# Shaping a nanobody against the head-to-tail connector complex protein

The target is the head-to-tail connector complex protein.

Target sequence: MTNLHTVNDLDELPVGAEIEDREGDTATHLGNGVWSVTGFAETVWSSFFRFPVALTSPSSPLAPENEVIRTISALDALPNGSVIVGIDALRLTFVKQGGHWIDPTKRPGDTYNVRAFVHARRWGFKVGYRPQYV

Starting nanobody, numbered sequentially along its chain: QVQLQESGGGSVQPGGSLTLSCAASGYTGSILYMGWFRQAPGKENEGVAAIFRNVRITTYADSVKGRFTISRDNAKDTVYLRMNSLKPEDTAIYYCASFPLSYSSGEWYTYWGQGTQVTVSS

Predicted starting complex, target first:
Amino acid sequence: MTNLHTVNDLDELPVGAEIEDREGDTATHLGNGVWSVTGFAETVWSSFFRFPVALTSPSSPLAPENEVIRTISALDALPNGSVIVGIDALRLTFVKQGGHWIDPTKRPGDTYNVRAFVHARRWGFKVGYRPQYV
Amino acid sequence: QVQLQESGGGSVQPGGSLTLSCAASGYTGSILYMGWFRQAPGKENEGVAAIFRNVRITTYADSVKGRFTISRDNAKDTVYLRMNSLKPEDTAIYYCASFPLSYSSGEWYTYWGQGTQVTVSS
Repeated sequence: MTNLHTVNDLDELPVGAEIEDREGDTATHLGNGVWSVTGFAETVWSSFFRFPVALTSPSSPLAPENEVIRTISALDALPNGSVIVGIDALRLTFVKQGGHWIDPTKRPGDTYNVRAFVHARRWGFKVGYRPQYV
Repeated sequence: QVQLQESGGGSVQPGGSLTLSCAASGYTGSILYMGWFRQAPGKENEGVAAIFRNVRITTYADSVKGRFTISRDNAKDTVYLRMNSLKPEDTAIYYCASFPLSYSSGEWYTYWGQGTQVTVSS
């Protein structure tokens, strides 16, 4: 069993890792310091927890990241908040908002669904982040 | 509600450097990503750089790659935009934006700062 002692230790855990803090709160990591706490409707930051924190279930977030996305159906299956990164030299990056693929380096409000589909078919994406909903 | 406070704008000569800061507060969930956008006179708003706090991914507009670096403060909800080798075409109002996701509903919200002026002129 691994005890964690800092907010940074929690922030670095893989997506899907499960913890129990000193006060008995249990939670699942959604990535980058965001947690779904058992019994809470809203997410919390890693700073919510009381240390030391026990790692109760390590996750393998790289299993989804080993999957290369090459199809429209796979892109459509990713939930809002998912981040994809092209596996080619361009490292084209999209985030899913409102059912659409958005490029945060382009004009706000524009969507890039066709670009994402074409790039997936030709080059492929890895999933950089996949949100988990309760 | 989410509040964004930009700082660090100013005037510099071509080739100069500036660092912009954006502090986020007032949200009840994680900010999935934060980004910098800019609007030059007579131009449309465009994305400059984004950082996905959840997974340490950064992305940049082609026009700034190699010159600008986005980063975050590990201890705070603050992002920085370090701008090196500034050019006159980088002159714009720079806006911080925050894109929190409600994990219970899957709905996104968008919050904008008020902007900070960056002027690059000889």

Every structure and outcome here comes from a prediction model, and no binding has been measured.

## The CDR loops on the target's strands

What happens if the binder's CDR3 takes Tyr103Trp + Gly106Ile?

Prediction: The modelled interface deteriorates. In the parent sequence, Tyr103 lies against target Val34, Thr43, Pro131 and Tyr133 and hydrogen-bonds to Tyr129, while binder Gly106 only grazes the surface. Two larger residues may crowd the loop, but the candidate cannot be placed reliably enough to tell.

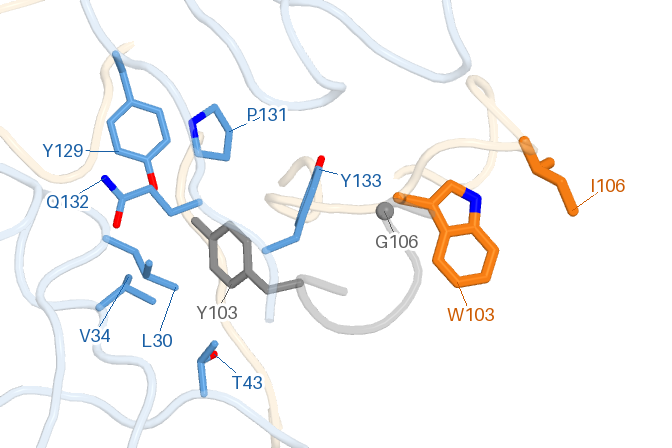
Tyr103Trp + Gly106Ile overlaid on the parent pose, with old side chains gray, new ones orange and target residues, including Tyr129 and Tyr133, blue. Here and below, any dashes link polar atoms that lie close in one sampled model; the text follows the consensus of the predictions, so the two can differ.

How does the binder fare with Tyr27Arg + Tyr33His + Ile57Val?

Prediction: The interface deteriorates. Binder Tyr33 normally hydrogen-bonds to target Gln97 and rests on Pro104, Ile57 covers target Val83, Val85 and Gly128, and Tyr27 has no regular partner. The new pose is uncertain, though smaller side chains at 33 and 57 might cover less surface.

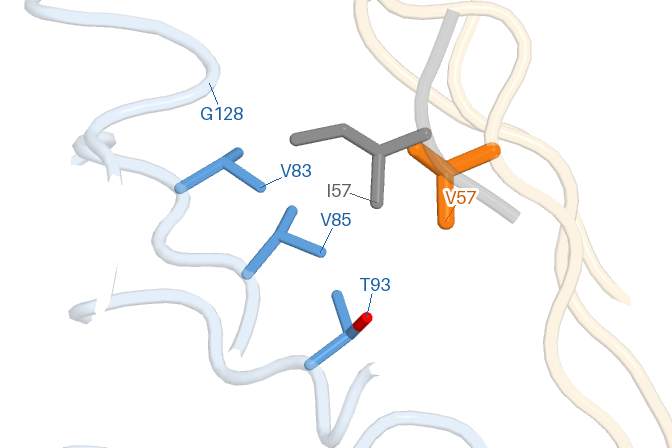
Ile57Val beside target Val83, Val85, Thr93 and Gly128.

What about Tyr33Arg + Phe52Leu + Thr59Arg?

Prediction: The deterioration is large, and no dependable pose emerges. Binder Tyr33 and Phe52 ordinarily cover target Pro104, Val83 and Val95, while Thr59 meets target Thr93 and Thr105. Two long, charged side chains probably suit this uncharged patch poorly.

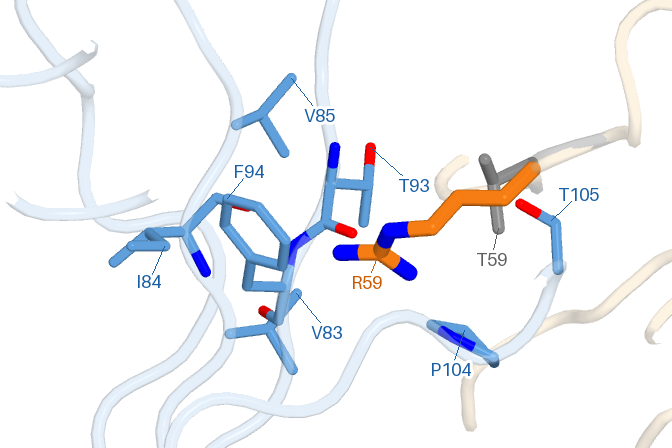
Thr59Arg overlaid on the parent pose, near target Thr93, Pro104 and Thr105.

And if the substitutions are uncharged, as in Tyr33Phe + Thr59Tyr?

Prediction: The interface deteriorates sharply, leaving the binder's placement unresolved. Phenylalanine removes only a hydroxyl at 33, whereas tyrosine puts a large ring where Thr59 sits against target Thr93 and Thr105. Crowding at 59 is plausible, though unproven.

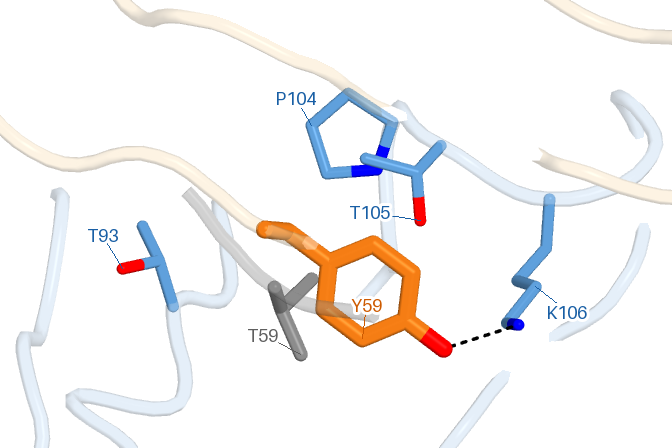
Thr59Tyr with target Thr93, Pro104, Thr105 and Lys106.

What follows from rewriting part of CDR2 with Asn54Ser + Val55Ile + Arg56Leu?

Prediction: This candidate's interface deteriorates. Binder Asn54 and Val55 both touch target Tyr129 in the parent, the asparagine adding a hydrogen bond, while Arg56 brushes target Glu12. Without a trustworthy new pose, the cause stays open.

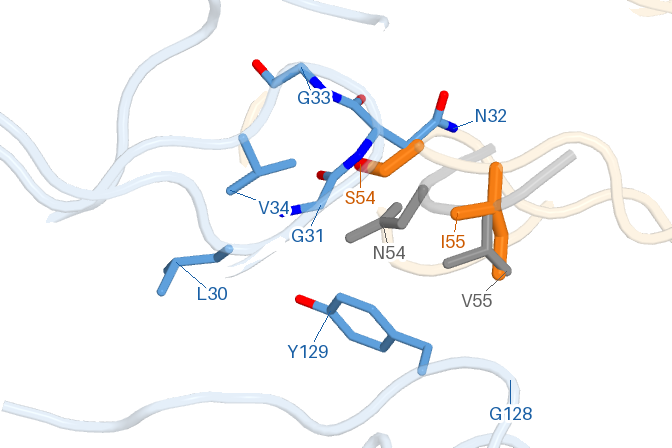
Asn54Ser + Val55Ile overlaid on the parent pose, near target Val34, Gly128 and Tyr129.

Where does Phe52Leu + Thr59Asp lead?

Prediction: To a severe deterioration, with no settled binding mode. The binder gives up the ring that covers target Val83 and Val95 and brings a charge toward Thr93 and Thr105. Poorer packing and the cost of stripping water from aspartate could both contribute.

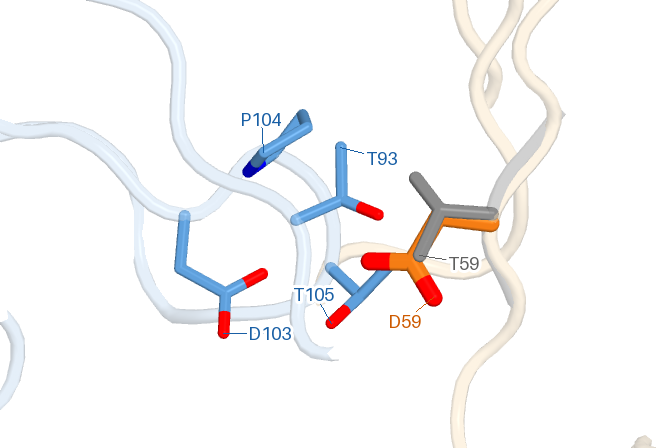
Thr59Asp overlaid on the parent pose, with target Thr93, Asp103, Pro104 and Thr105.

What if Thr59 stays, and the mutations are Ser30Gly + Phe52Leu?

Prediction: Again the interface deteriorates greatly, and the pose is undetermined. Binder Ser30 only skims target Trp45, so suspicion falls on Phe52Leu, whose branched chain may not replace a flat ring over the target's valines. Glycine could also loosen CDR1.

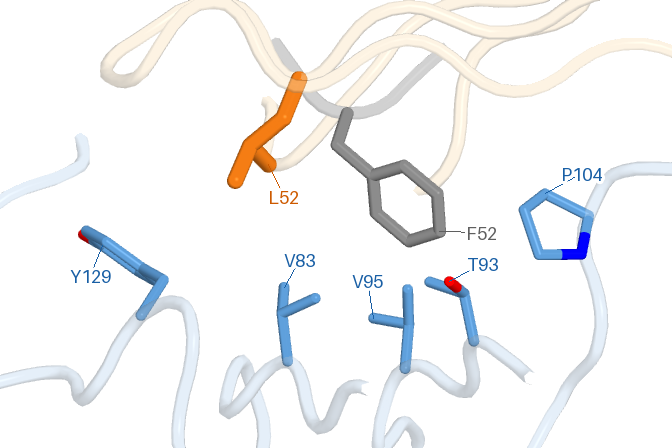
Phe52Leu among target Val83, Thr93, Val95, Pro104 and Tyr129.

## CDR3, the target's tail and neighbouring contacts

How does CDR3 respond to Ser102Asn + Tyr103Arg?

Prediction: The modelled interface improves, and this candidate becomes the parent sequence. Binder Arg103 trades the tyrosine's contacts for a hydrogen bond to the backbone of target Gln132 and a backbone-to-backbone bond with Val134. Position 102 still only grazes target Tyr133. The pose shifts, and binder Val55 leaves target Tyr129. A long, flexible, polar residue seems to suit the target's C-terminal tail, though the two mutations are not tested separately.

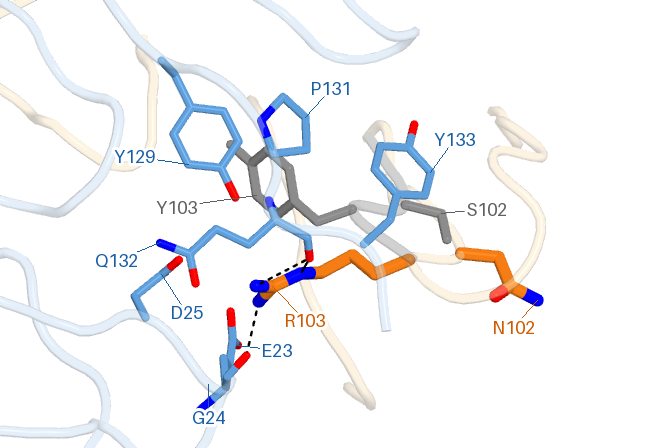
Ser102Asn + Tyr103Arg with target Glu23, Asp25, Gln132 and Tyr133.

On this parent, what does Phe52Ile + Arg53Ser + Asn54Leu do?

Prediction: It makes the interface deteriorate markedly. In the parent's shifted pose, binder Arg53 forms salt bridges with target Asp21, Glu23 and Asp25, Phe52 covers target Val83, Thr93 and Val95, and Asn54 touches target Val44. The candidate has no reliable pose, but losing both the charge and the ring is a likely reason.

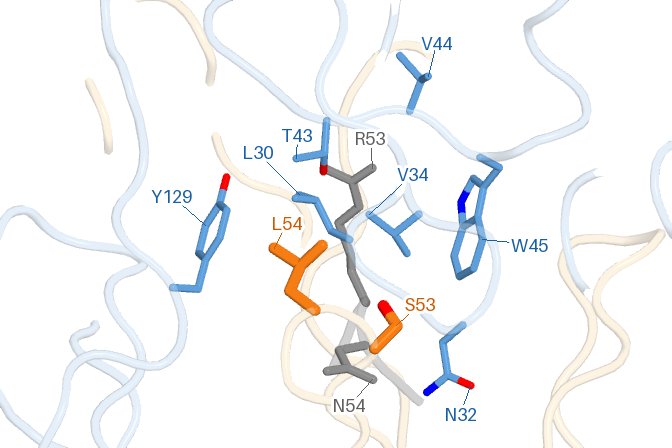
Arg53Ser + Asn54Leu near target Val34, Val44, Trp45 and Tyr129.

## The central patch and its rim

What would you expect from Tyr33Phe + Thr110Pro?

Prediction: The interface improves, and both mutations are carried forward. Binder Tyr33 no longer bonds to target Gln97 in this parent, and phenylalanine keeps its packing against Val95 and Pro104, so the hydroxyl appears dispensable. Binder Pro110 loses threonine's faint contact with Gln97 but may stiffen CDR3. Binder Trp108 leaves target Gly81, reaches Ile102 and bonds through its own backbone to Gln97, while Arg103 gains packing against target Val134.

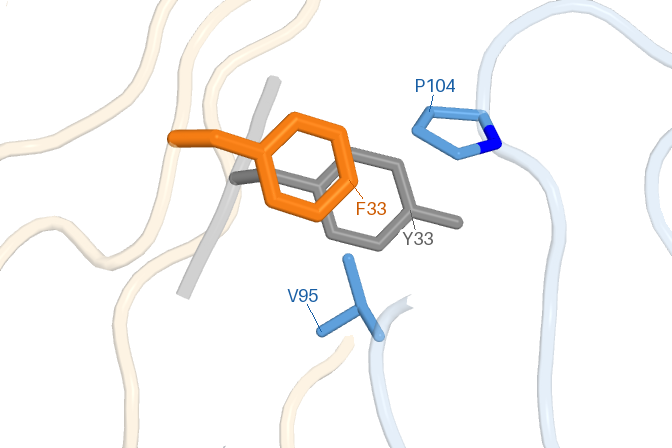
Tyr33Phe against target Val95 and Pro104.

How about a larger ring and a shorter chain, Phe33Trp + Ile57Val?

Prediction: A large deterioration follows. Binder Trp33 keeps target Val95 and Pro104 and adds a hydrogen bond to Gln97, while Val57 keeps target Val85 but loses Gly128. As the pose moves, the binder gains contacts with target Pro104 and Pro108, and its Trp108 stops packing against Lys96. These contacts do not readily explain the result.

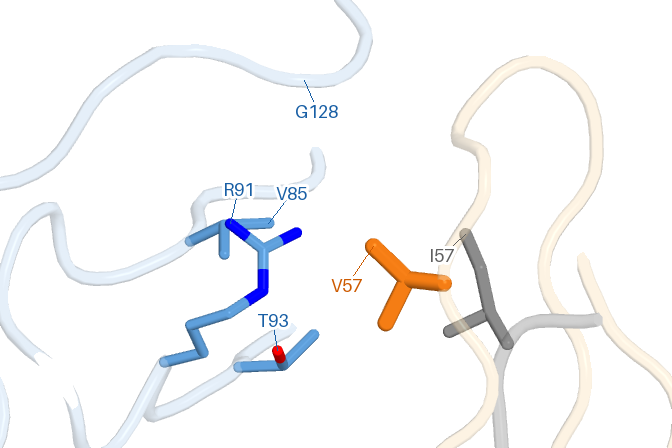
Ile57Val beside target Val85, Arg91, Thr93 and Gly128.

What is the effect of Asn54Ser + Val55Thr?

Prediction: The interface deteriorates substantially. Neither binder position has a stable partner in the parent, and afterward Ser54 merely brushes target Asn32. The binder shifts, but the local contacts offer no explanation.

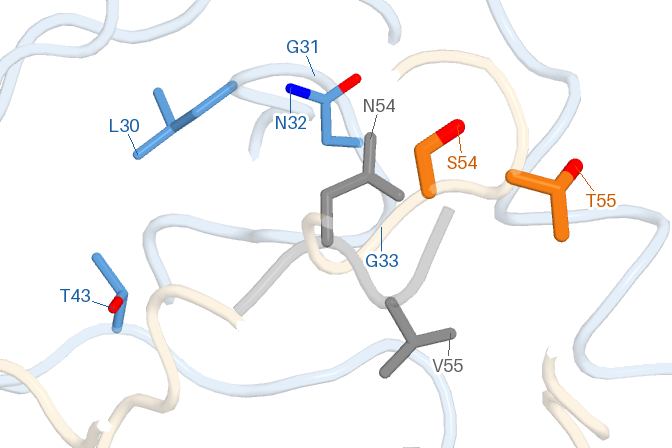
Asn54Ser + Val55Thr near target Leu30, Asn32 and Thr43.

What comes of Leu32Phe + Phe52Ile + Arg56Gly?

Prediction: The deterioration is steep, with no credible placement. Binder Leu32 normally nestles against target Gly81, Val95 and Tyr129, sharing Val95 with Phe52, while Arg56 hardly reaches target Arg91. Reshaping two side chains on one patch may spoil their fit, even though both remain hydrophobic.

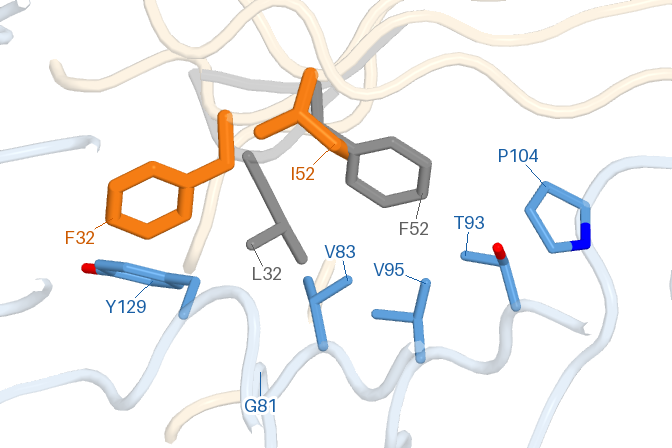
Leu32Phe + Phe52Ile overlaid on the parent pose, with target Gly81, Val83, Val95 and Tyr129.

## Along the length of CDR3

What happens with Leu101His + Arg103His + Tyr109Lys?

Prediction: The interface deteriorates heavily. Binder His101 gains a hydrogen bond to target Tyr129 but loses leucine's contact with Pro131. His103 lacks arginine's bonds to target Gln132 and Val134, and Lys109 finds no lasting partner. In the altered pose, binder Trp108 also releases target Val95 and Lys96. Letting go of the tail probably contributes.

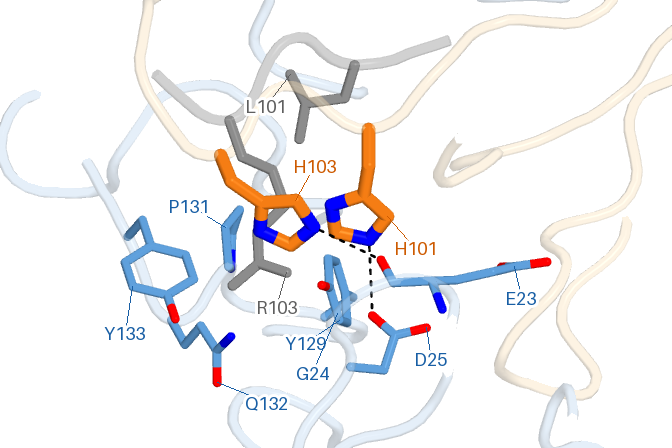
Leu101His + Arg103His with target Tyr129, Pro131, Gln132 and Tyr133.

And with Tyr27Phe + Gly29Lys + Arg103Ile?

Prediction: Here the interface deteriorates. Binder positions 27 and 29 make no consistent contact before or after, while Ile103 gives up the tail's hydrogen bonds and only skims target Tyr133. The pose changes, bringing binder Ile57 onto target Val83. Losing Arg103 is the likeliest cause.

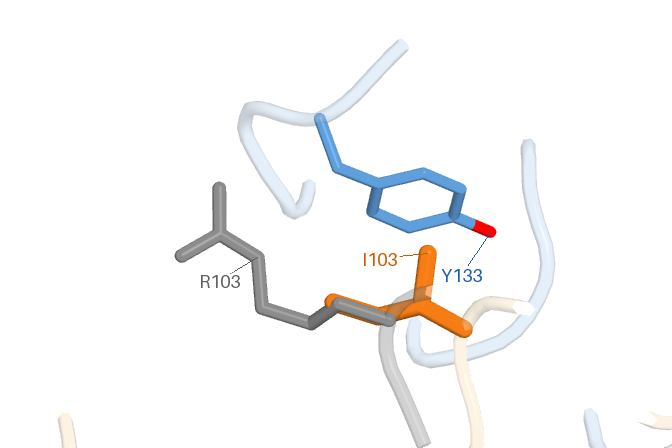
Arg103Ile beside target Tyr133, with the parent binder overlaid on the new pose.

What does Phe99Tyr + Pro100Val + Trp108Leu bring?

Prediction: The modelled interface improves, and these mutations are kept. Binder Leu108 retains the packing and backbone hydrogen bond with target Gln97 but sheds tryptophan's contacts with Val95, Lys96 and Ile102. Tyr99 now lightly touches target Gln97, Ile102 and Pro108, and position 100 still has no steady partner. The binder resettles: its Asn45, Asn54 and Leu101 meet target Pro108, Tyr129 and Gly81 respectively, while Ile57 leaves target Gly128. The benefit may lie in this overall seating.

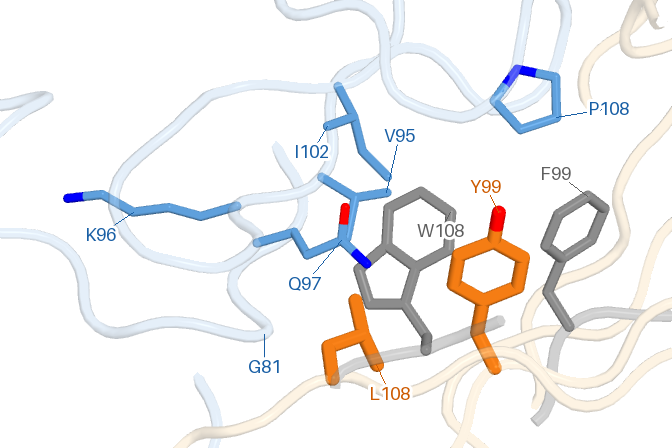
Phe99Tyr + Trp108Leu with target Val95, Lys96, Gln97, Ile102 and Pro108.

## The whole interface

That candidate is the best overall, with a confidently predicted interface greatly improved over the start. It carries Tyr33Phe + Phe99Tyr + Pro100Val + Ser102Asn + Tyr103Arg + Trp108Leu + Thr110Pro.

Final sequence: QVQLQESGGGSVQPGGSLTLSCAASGYTGSILFMGWFRQAPGKENEGVAAIFRNVRITTYADSVKGRFTISRDNAKDTVYLRMNSLKPEDTAIYYCASYVLNRSSGELYPYWGQGTQVTVSS

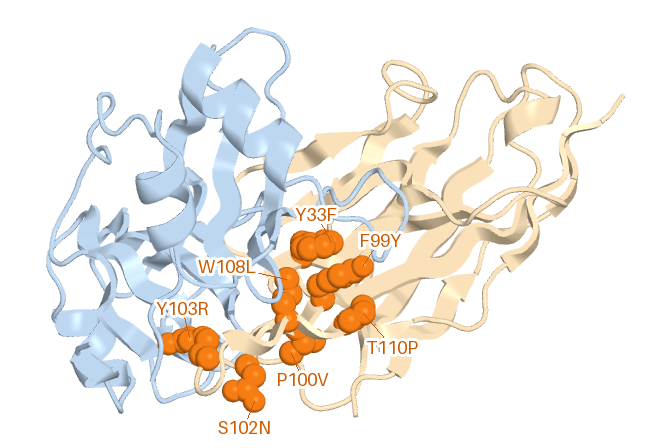
The final complex, with the target pale blue, the binder pale orange and side chains that differ from the start as orange spheres.

The predictions favor a closely fitted hydrophobic centre, with binder Leu32, Phe33, Phe52 and Ile57 covering the surface around target Gly81, Val83, Val85, Val95 and Pro104, and a small, neutral Thr59 beside target Thr105. Around it they favor polar contacts. Binder Arg103 holds the target's tail and pairs with Glu20, Arg53 and Arg72 pair with target Asp25, and the backbone at binder position 108 bonds to target Gln97, with leucine a sufficient side chain.

The binder's framework, never mutated here, also takes part. Phe37, Asn45 and Trp112 meet target Pro108, Glu44 forms a salt bridge with target Arg107, and Gly47 bonds to the backbone of target Lys106.

The predictions disfavor candidates with aliphatic residues at 52, charge or bulk at 59, or histidine or isoleucine in place of Arg103. Those with histidine, arginine or tryptophan at 33, or changes at 54 and 55, also fare badly. Because every candidate combines mutations, each preference remains an inference.